# Contacts between a minibinder and a bacterial domain-containing protein

The target is a bacterial protein described only as a domain-containing protein, possibly represented here by a single domain.

Target sequence: MEKEIVSEIIEMAWDDQTSFNQIEKLHGISEKNVIKLMRRELKPSSFKIWRKRVSGRVSKHENLKNDNG

Starting minibinder: SSVFMRFMKEFALLFAEGALRRDSIREAAEKVGDEEVKKLAEEVLSKERVTLGDLRNLLKQLVKLSGEGVEFKSPADVVNFIADIYEELLREAQ

The predicted pose of the binder on its target:
Amino acid sequence: MEKEIVSEIIEMAWDDQTSFNQIEKLHGISEKNVIKLMRRELKPSSFKIWRKRVSGRVSKHENLKNDNG
Amino acid sequence: SSVFMRFMKEFALLFAEGALRRDSIREAAEKVGDEEVKKLAEEVLSKERVTLGDLRNLLKQLVKLSGEGVEFKSPADVVNFIADIYEELLREAQ
């Protein structure tokens, strides 16, 4: 994966309002693989902070918001 | 310590503990109390969205204002630095 694309995925993953679905639509990378990328690219402490912030956040899981209508 | 480091300590504490990026910037700037820091923060906060790129640019401006030598060449550099500051704050609190 190109360095520029990796950087863009990291920026999108850290954005408070960008969902995993939006990342997949733009870059073709699943939520599972975004998490793997973040674990690889970030220091362990940064990854823990990111996972805590992402966990349960409705804006990151667009389908949960839309499915519950 | 420099206005950059004072801002980073307040920001990292709030952000790492789950506050939204926008709220973390606003409160950190207010707690530092420096007028130039407040002006730079308000400029960023006027945007509809505050991206990680916007945060990176703000931090680069604060580094420049303070004469610090820290570089943020990628988004990972920003978030790794935040985590380093947060871990140091936790160690100092023990």
């Amino acid at each position: 994966m190109e360095k520029e694309i990796v950087s863009e995925i990291i920026e999108m993953a850290w954005d408070d309002q960008t969902s995993f679905n939006q990342i997949e639509k733009l870059h073709g990378i699943s939520e599972k693989n975004v998490i793997k990328l973040m674990r690889r690219e970030l220091k362990p402490s940064s990854f823990k902070i990111w996972r805590k912030r992402v966990s349960g956040r409705v804006s990151k899981h667009e389908n949960l918001k839309n499915d519950n209508g | 310590s420099s206005v950059f480091m004072r801002f980073m300590k307040e920001f990292a504490l709030l952000f790492a503990e789950g506050a939204l990026r926008r709220d973390s910037i606003r409160e950190a700037a207010e707690k530092v109390g420096d007028e130039e820091v407040k002006k730079l923060a308000e400029e960023v906060l006027s945007k509809e969205r505050v991206t990680l790129g916007d945060l990176r640019n703000l931090l680069k401006q604060l580094v420049k204002l303070s004469g610090e030598g820290v570089e943020f060449k990628s988004p990972a550099d920003v978030v790794n630095f935040i985590a380093d500051i947060y871990e140091e704050l936790l160690r100092e609190a023990q």

All structures and effects here are computed predictions, and none rests on a binding measurement.

## Helix 5, helix 1 and the loop before helix 4

The first candidate has alanine in place of the binder's Val79, a helix 5 residue that packs against the target's Trp14 and hydrogen-bonds through its backbone to Ser46. It ranks about level with the starting design, which remains the parent, meaning the best design so far. Alanine keeps both interactions, so valine's extra methyl groups appear dispensable.

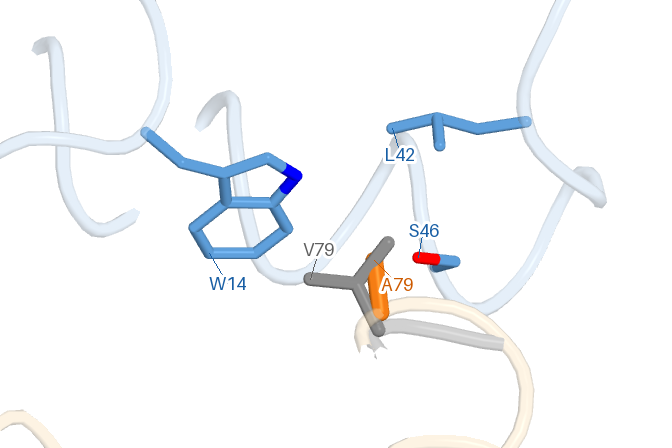
Alanine in place of Val79 near the target's Trp14, Leu42 and Ser46, with the old side chain gray, the new one orange and target residues blue. The close-ups each come from a single predicted structure, whose polar contacts are dashed; the text follows the consensus of the predictions, so the two can differ.

Next comes histidine in place of the binder's Thr51, a loop residue with no lasting hold on the target. The ranking hardly moves, and the swap is not kept. Histidine only grazes the target's Asp15, probably too lightly to matter.

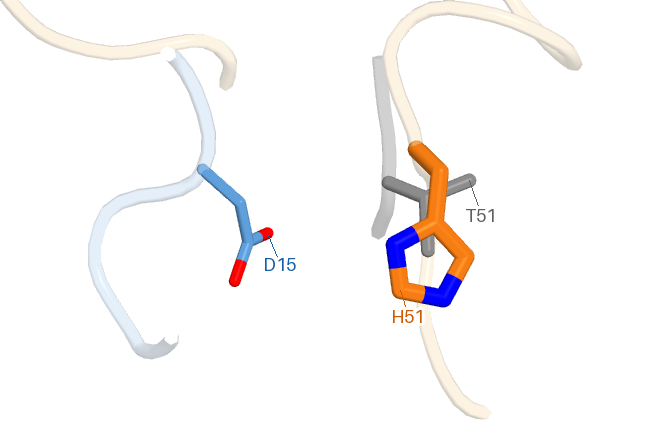
Histidine in place of Thr51, beside the target's Asp15.

Back on helix 5, glutamate goes in place of the binder's Ala83, which rests against the target's Ser45 and Ser46. This candidate scores below the parent. It cannot be placed confidently on the target, but a long, charged side chain would plausibly be cramped where a methyl group fits.

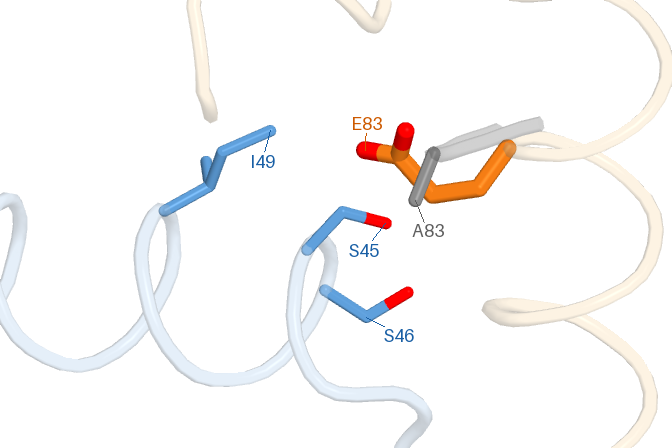
Glutamate in place of Ala83, with the target's Ser45, Ser46 and Ile49.

On helix 1, the binder's Phe15 lies against the target's Trp14 and Arg53 and makes a backbone hydrogen bond to that arginine. With alanine in its place, the design ranks worse. No reliable binding mode emerges. An aromatic ring suits both an indole and the flat face of an arginine, and a methyl group probably covers too little of either.

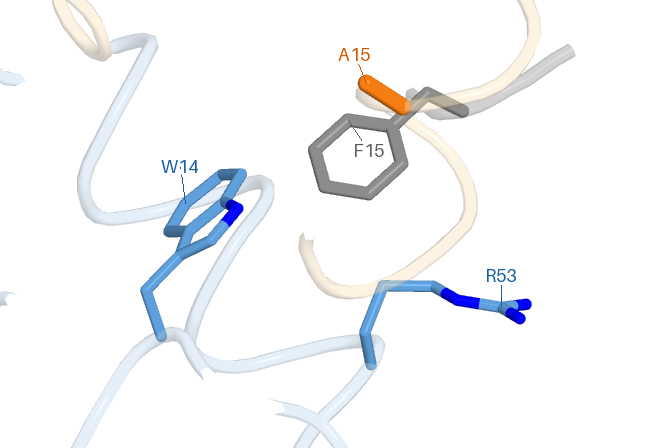
Alanine in place of Phe15, with the target's Trp14 and Arg53.

One candidate combines serine in place of the binder's Val50, threonine in place of Asn80 and glutamine in place of Asp84. Val50, in a loop, makes no steady target contact. On helix 5, Asn80 packs on the target's Lys43 and hydrogen-bonds to its backbone and to Ser46, while Asp84 forms a salt bridge with the same lysine. The result falls far below the parent. Its placement is uncertain. Disrupting the polar grip around Lys43 is a reasonable explanation, though no single swap can be blamed.

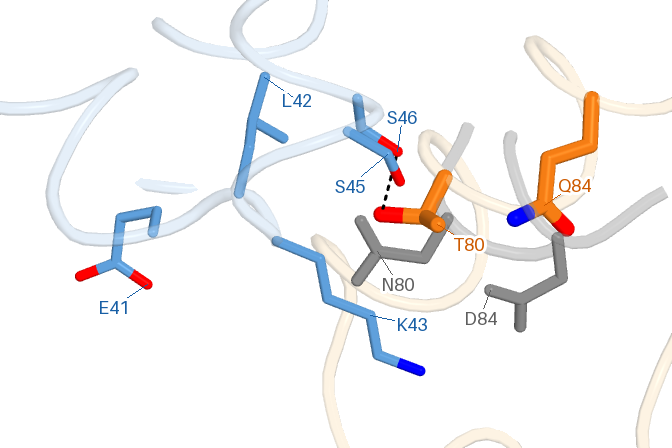
Threonine in place of Asn80 and glutamine in place of Asp84, near the target's Lys43, Ser45 and Ser46.

Phenylalanine in place of the binder's Asn80 changes only the residue that hydrogen-bonds to the target's Ser46 and Lys43 backbone. It ranks worse than the parent. Again the model finds no convincing arrangement. The ring is bulkier than the amide and cannot replace its hydrogen bonds, and either difference could matter.

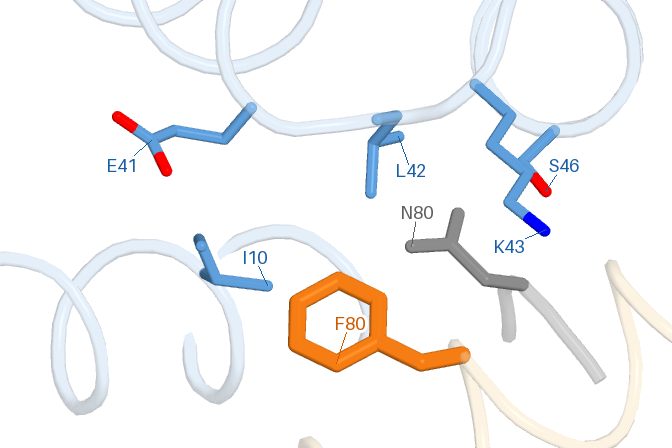
Phenylalanine in place of Asn80, among the target's Glu41, Leu42, Lys43 and Ser46.

## The loop after helix 1 and the helical contacts

Tyrosine now goes in place of the binder's Leu20, a loop residue packed against the target's Asp16. The candidate ranks better and becomes the parent. Tyrosine keeps that contact and also reaches the target's Arg57, a plausible partner for an aromatic ring. This may outweigh the losses elsewhere: the binder's Pro75 leaves the target's Ser7, and Asn80 gives up its bond to the Lys43 backbone.

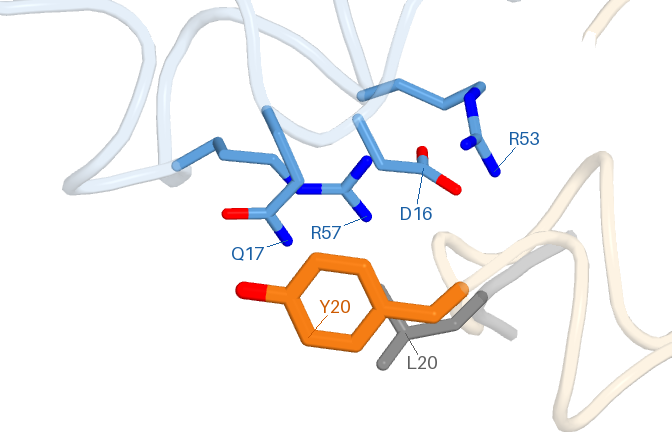
Tyrosine in place of Leu20, with the target's Asp16, Gln17, Arg53 and Arg57.

The next candidate carries tyrosine in place of the binder's Phe15, glutamine in place of Glu17 and leucine in place of Ala83. In the parent, Phe15 sits on the target's Trp14 and Arg53, Glu17 on helix 1 pairs with the target's Lys52, and Ala83 meets Ser45 and Ser46. Together the swaps score far below the parent. There is no trustworthy complex to inspect. Crowding at position 83 would echo the glutamate result, but the added hydroxyl or lost charge could also contribute.

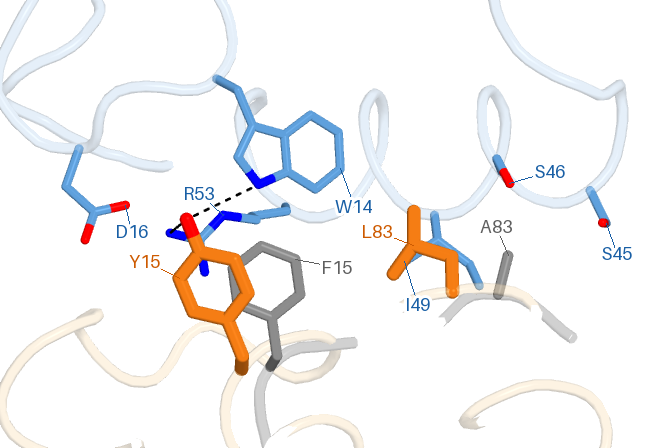
Tyrosine in place of Phe15 and leucine in place of Ala83, near the target's Trp14, Ser45, Ser46 and Arg53.

Another puts alanine in place of the binder's Leu59, glycine in place of Ala83 and glutamate in place of Asp84. Leu59, on helix 4, has no steady target contact, Ala83 packs on the target's Ser45 and Ser46, and Asp84 pairs with Lys43. This combination ranks worse. Glutamate preserves the salt bridge, but glycine only brushes the serines. The binder's Arg21 and Leu55 gain contacts with the target's Trp14, while Gly18 and Leu52 lose backbone hydrogen bonds. Looser packing at 83 or within the binder may be responsible.

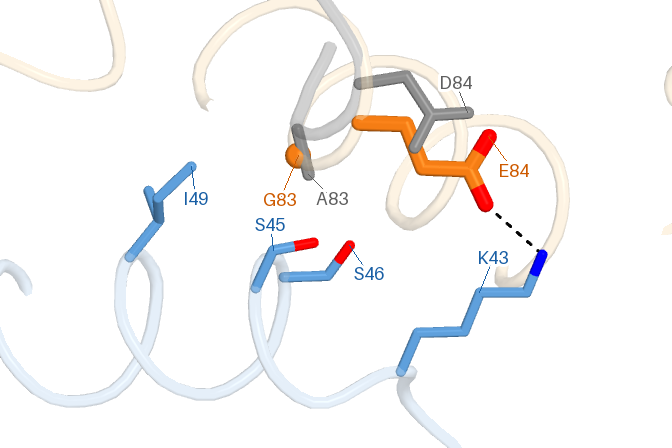
Glycine in place of Ala83 and glutamate in place of Asp84, with the target's Lys43, Ser45, Ser46 and Ile49.

Threonine in place of the binder's Tyr20 removes the ring lying against the target's Asp16 and Arg57. The design scores below the parent. Threonine merely skims the target's Arg53, and the binder's Leu52 loses its backbone bond to Glu11. The binder's Arg21 gains a salt bridge to the target's Asp15, but in this parent that apparently does not compensate.

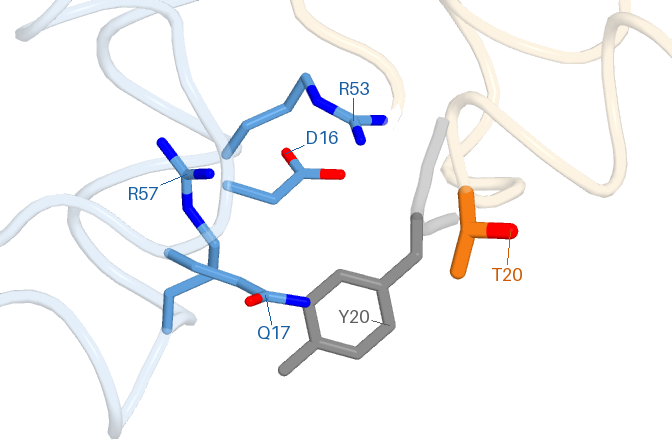
Threonine in place of Tyr20, near the target's Asp16, Gln17, Arg53 and Arg57.

Then come arginines in place of the binder's Glu17 and Tyr20, with leucine in place of Gly53 on helix 4. The old residues respectively pair with the target's Lys52, pack on Asp16 and Arg57, and lightly touch Glu11. The candidate ranks worse. The Lys52 salt bridge disappears, the new Arg20 makes only glancing contact, and leucine adds no grip. Positive charge may be unwelcome beside the target's lysine and arginines, although these swaps are not separated.

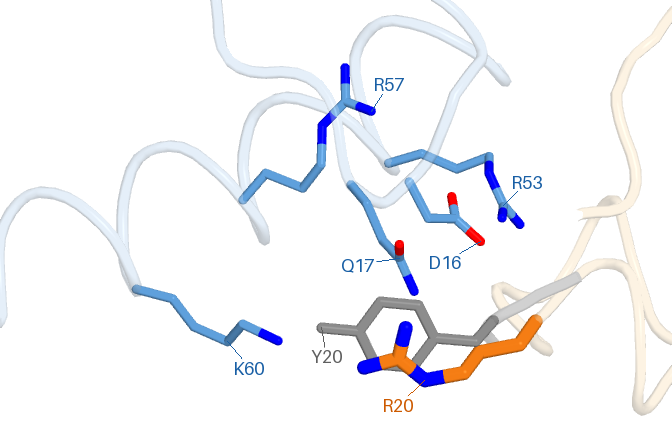
Arginine in place of Tyr20, with the target's Asp16, Arg53, Arg57 and Lys60.

## Around the target's Glu11, Trp14 and Lys43

This candidate has valine in place of the binder's Ala19, leucine in place of Pro75 and serine in place of Val79. Ala19, in the loop, bonds through its backbone to the target's Arg53. On helix 5, Pro75 now lacks a steady contact and Val79 packs on the target's Trp14. The design scores above the parent, and all three swaps are carried forward.

Val19 keeps the backbone bond, Leu75 packs on the target's Glu11, and Ser79 stays on Trp14 while regaining the backbone bond to Ser46. The binder's Thr51 and Gly53 also engage Glu11, though Leu52 stops packing on it, and Asn80 recovers its bond to the Lys43 backbone. The binder seems better seated, but the credit belongs to the set.

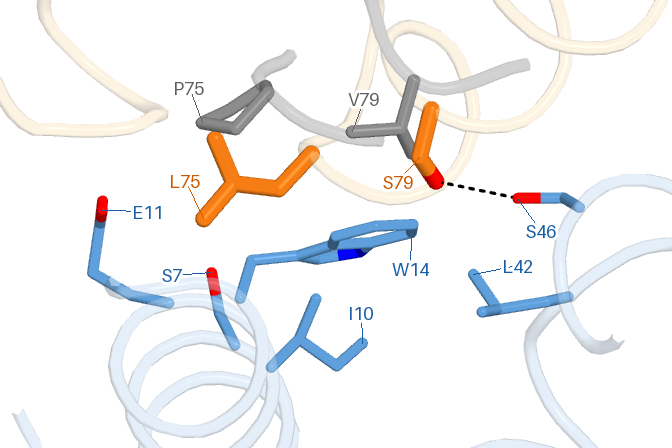
Serine in place of Val79 and leucine in place of Pro75, with the target's Ser7, Glu11, Trp14 and Ser46.

Next are glutamate in place of the binder's Phe15, histidine in place of Thr51 and tyrosine in place of Asn80. These residues meet the target at Trp14 and Arg53, at Glu11, and at Lys43 and Ser46, respectively. The candidate ranks far worse. Glu15 makes a salt bridge to the target's Arg53, His51 hydrogen-bonds to Asp15, and Tyr80 bonds to the Glu41 backbone. However, the ring on Trp14 and the asparagine's hydrogen bonds are gone. Those losses probably dominate, given the earlier single swaps at 15 and 80.

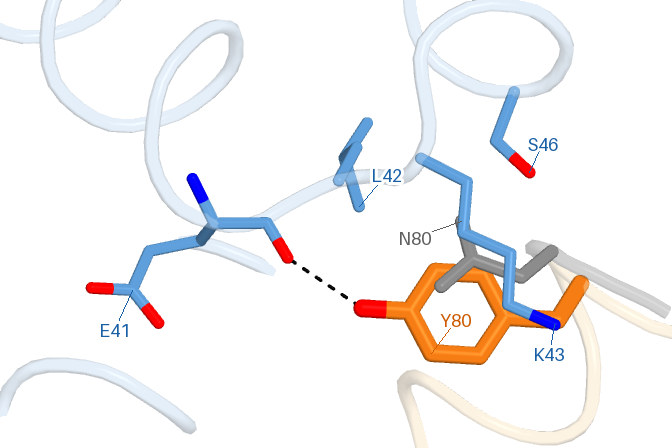
Tyrosine in place of Asn80, near the target's Glu41, Leu42, Lys43 and Ser46.

Glycine in place of the binder's Ala83, this time alone, removes the methyl group facing the target's Ser45 and Ser46. It scores below the parent. Glycine makes only faint contact, and the binder's Asn80 loses its bond to Ser46. Alanine probably fills the space without crowding it, and it also supports a helix better.

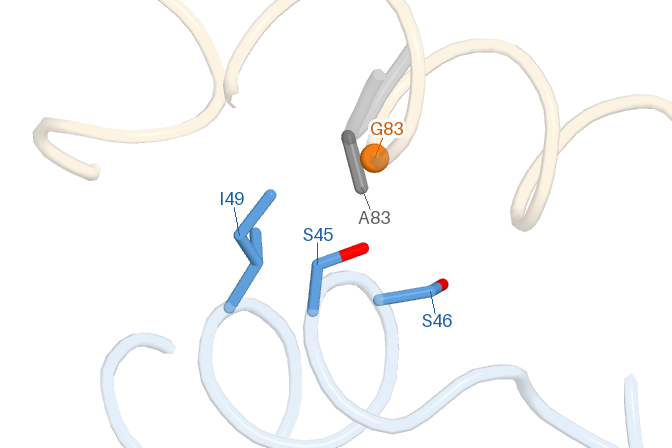
Glycine in place of Ala83, with the target's Ser45, Ser46 and Ile49.

## The loops and the end of helix 1

The binder's Arg49, in a loop, forms a salt bridge with the target's Asp15. Putting phenylalanine in its place drops the design far below the parent. The ring finds no stable partner, and the binder's Thr51 and Gly53 let go of the target's Glu11, although Leu52 packs there again. The charge pair likely anchors this whole stretch.

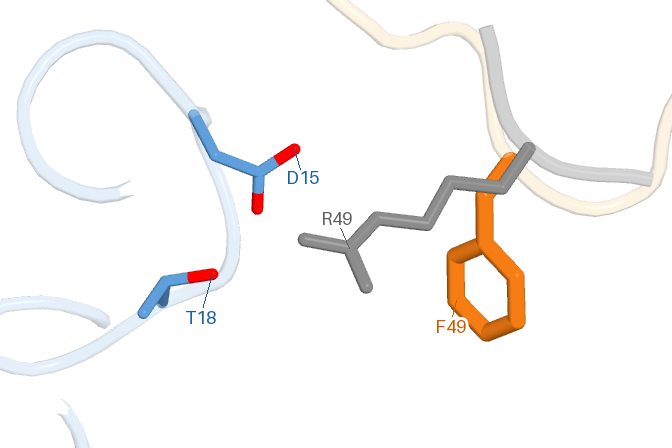
Phenylalanine in place of Arg49, beside the target's Asp15 and Thr18.

Leucine in place of the binder's Ala16 enlarges a helix 1 residue that packs on the target's Ile49. The candidate ranks far worse. Leucine still meets Ile49, but the binder's Arg21 loses its backbone bond to the target's Asp16. Extra bulk may displace the neighboring loop, though the contacts alone do not explain so large a drop.

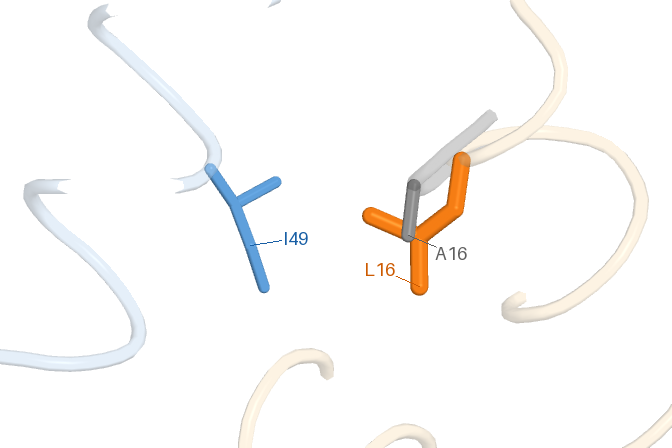
Leucine in place of Ala16, against the target's Ile49.

Alanine goes in place of the binder's Gly18, whose backbone hydrogen-bonds to the target's Arg57. This too lands far below the parent. No dependable placement is found. Glycine allows backbone angles that other residues resist, and the turn out of helix 1 may need them.

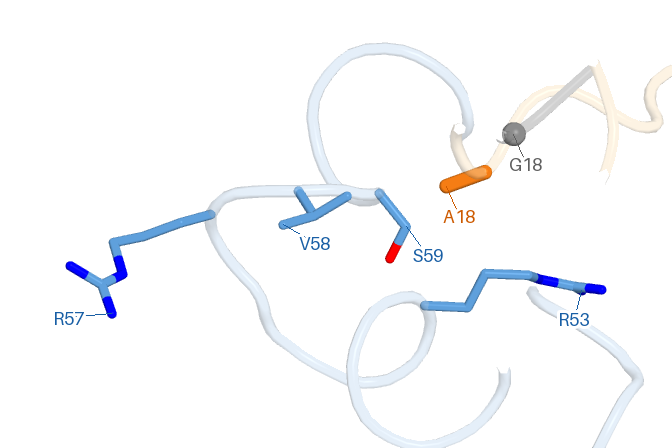
Alanine in place of Gly18, near the target's Arg53, Arg57, Val58 and Ser59.

Threonine in place of the binder's Tyr20 returns, now alongside Val19, Leu75 and Ser79, with the tyrosine still packed on the target's Asp16 and Arg57. This time the candidate ranks far better and becomes the parent. Threonine only grazes the target's Asp16 and Arg53, while the binder's Arg21 and Asn80 lose bonds to Asp16 and Ser46, so the contacts do not explain the gain. The same swap ranked worse before, which suggests that its effect depends on the three intervening changes, perhaps the adjacent valine.

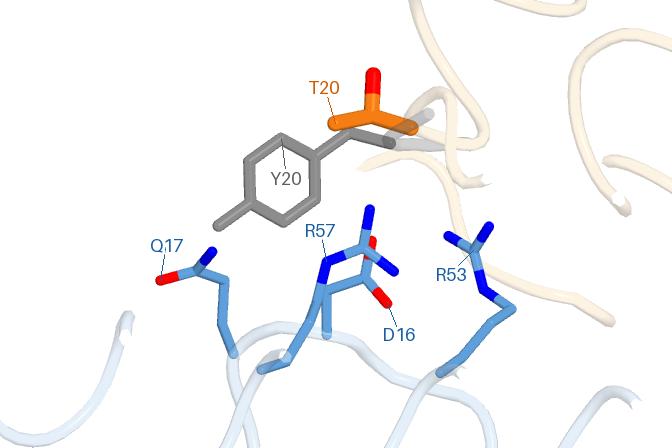
Threonine in place of Tyr20, with the target's Asp16, Gln17, Arg53 and Arg57.

Arginine in place of the binder's Lys73 alters a loop residue with no steady target contact. It scores about the same as the parent and is not adopted. Arginine keeps the charge and likewise finds no partner on the target.

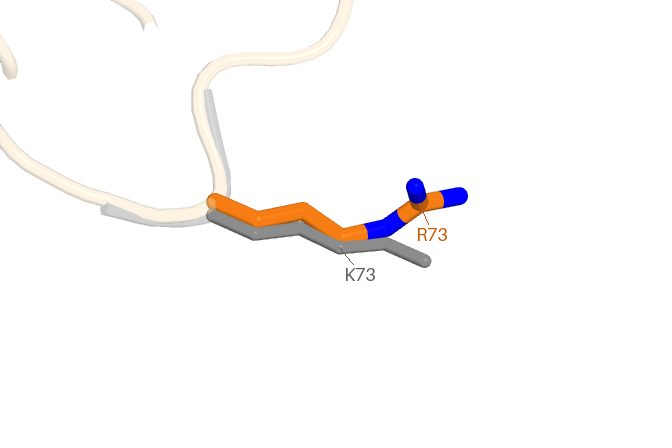
Arginine in place of Lys73, with no target residue close enough to be drawn.

## The whole interface

The best design carries Val19, Thr20, Leu75 and Ser79. It ranks far better than the start, and its interface is predicted with confidence.

Final sequence: SSVFMRFMKEFALLFAEGVTRRDSIREAAEKVGDEEVKKLAEEVLSKERVTLGDLRNLLKQLVKLSGEGVEFKSLADVSNFIADIYEELLREAQ

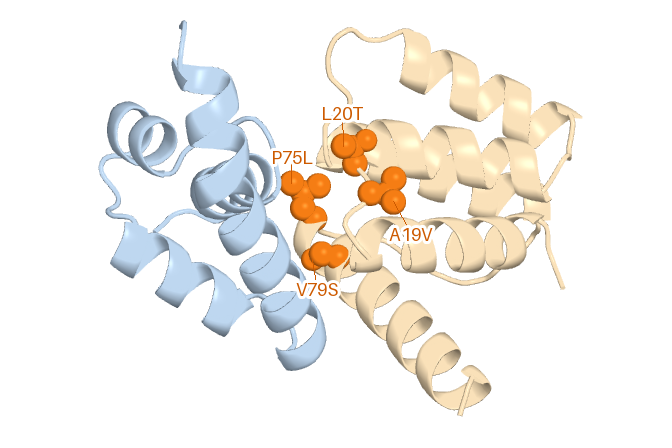
The final complex, with the target pale blue, the binder pale orange and side chains that differ from the start as orange spheres.

The predictions favor an aromatic ring at binder position 15, against the target's Trp14 and Arg53, and a positive side chain at 49 to pair with the target's Asp15. Along binder helix 5, they favor asparagine at 80 and an acidic residue at 84, both engaging the target's Lys43, though position 84 is never varied alone.

Small binder residues matter too. Alanine is preferred at 16, against the target's Ile49, and at 83, against Ser45 and Ser46, while glycine suits the turn at 18. Position 79 accepts a small side chain beside the target's Trp14. Serine there is favored as a set with Val19 and Leu75, the leucine joining the binder's residues 51 to 53 around the target's Glu11. Binder position 20 depends on context: tyrosine leads before that set is introduced, and threonine afterward.

The changes to avoid in the binder, by these predictions, are added bulk at 16, 18, 80 or 83, loss of the methyl group at 83, and removal of the ring at 15 or the charge at 49.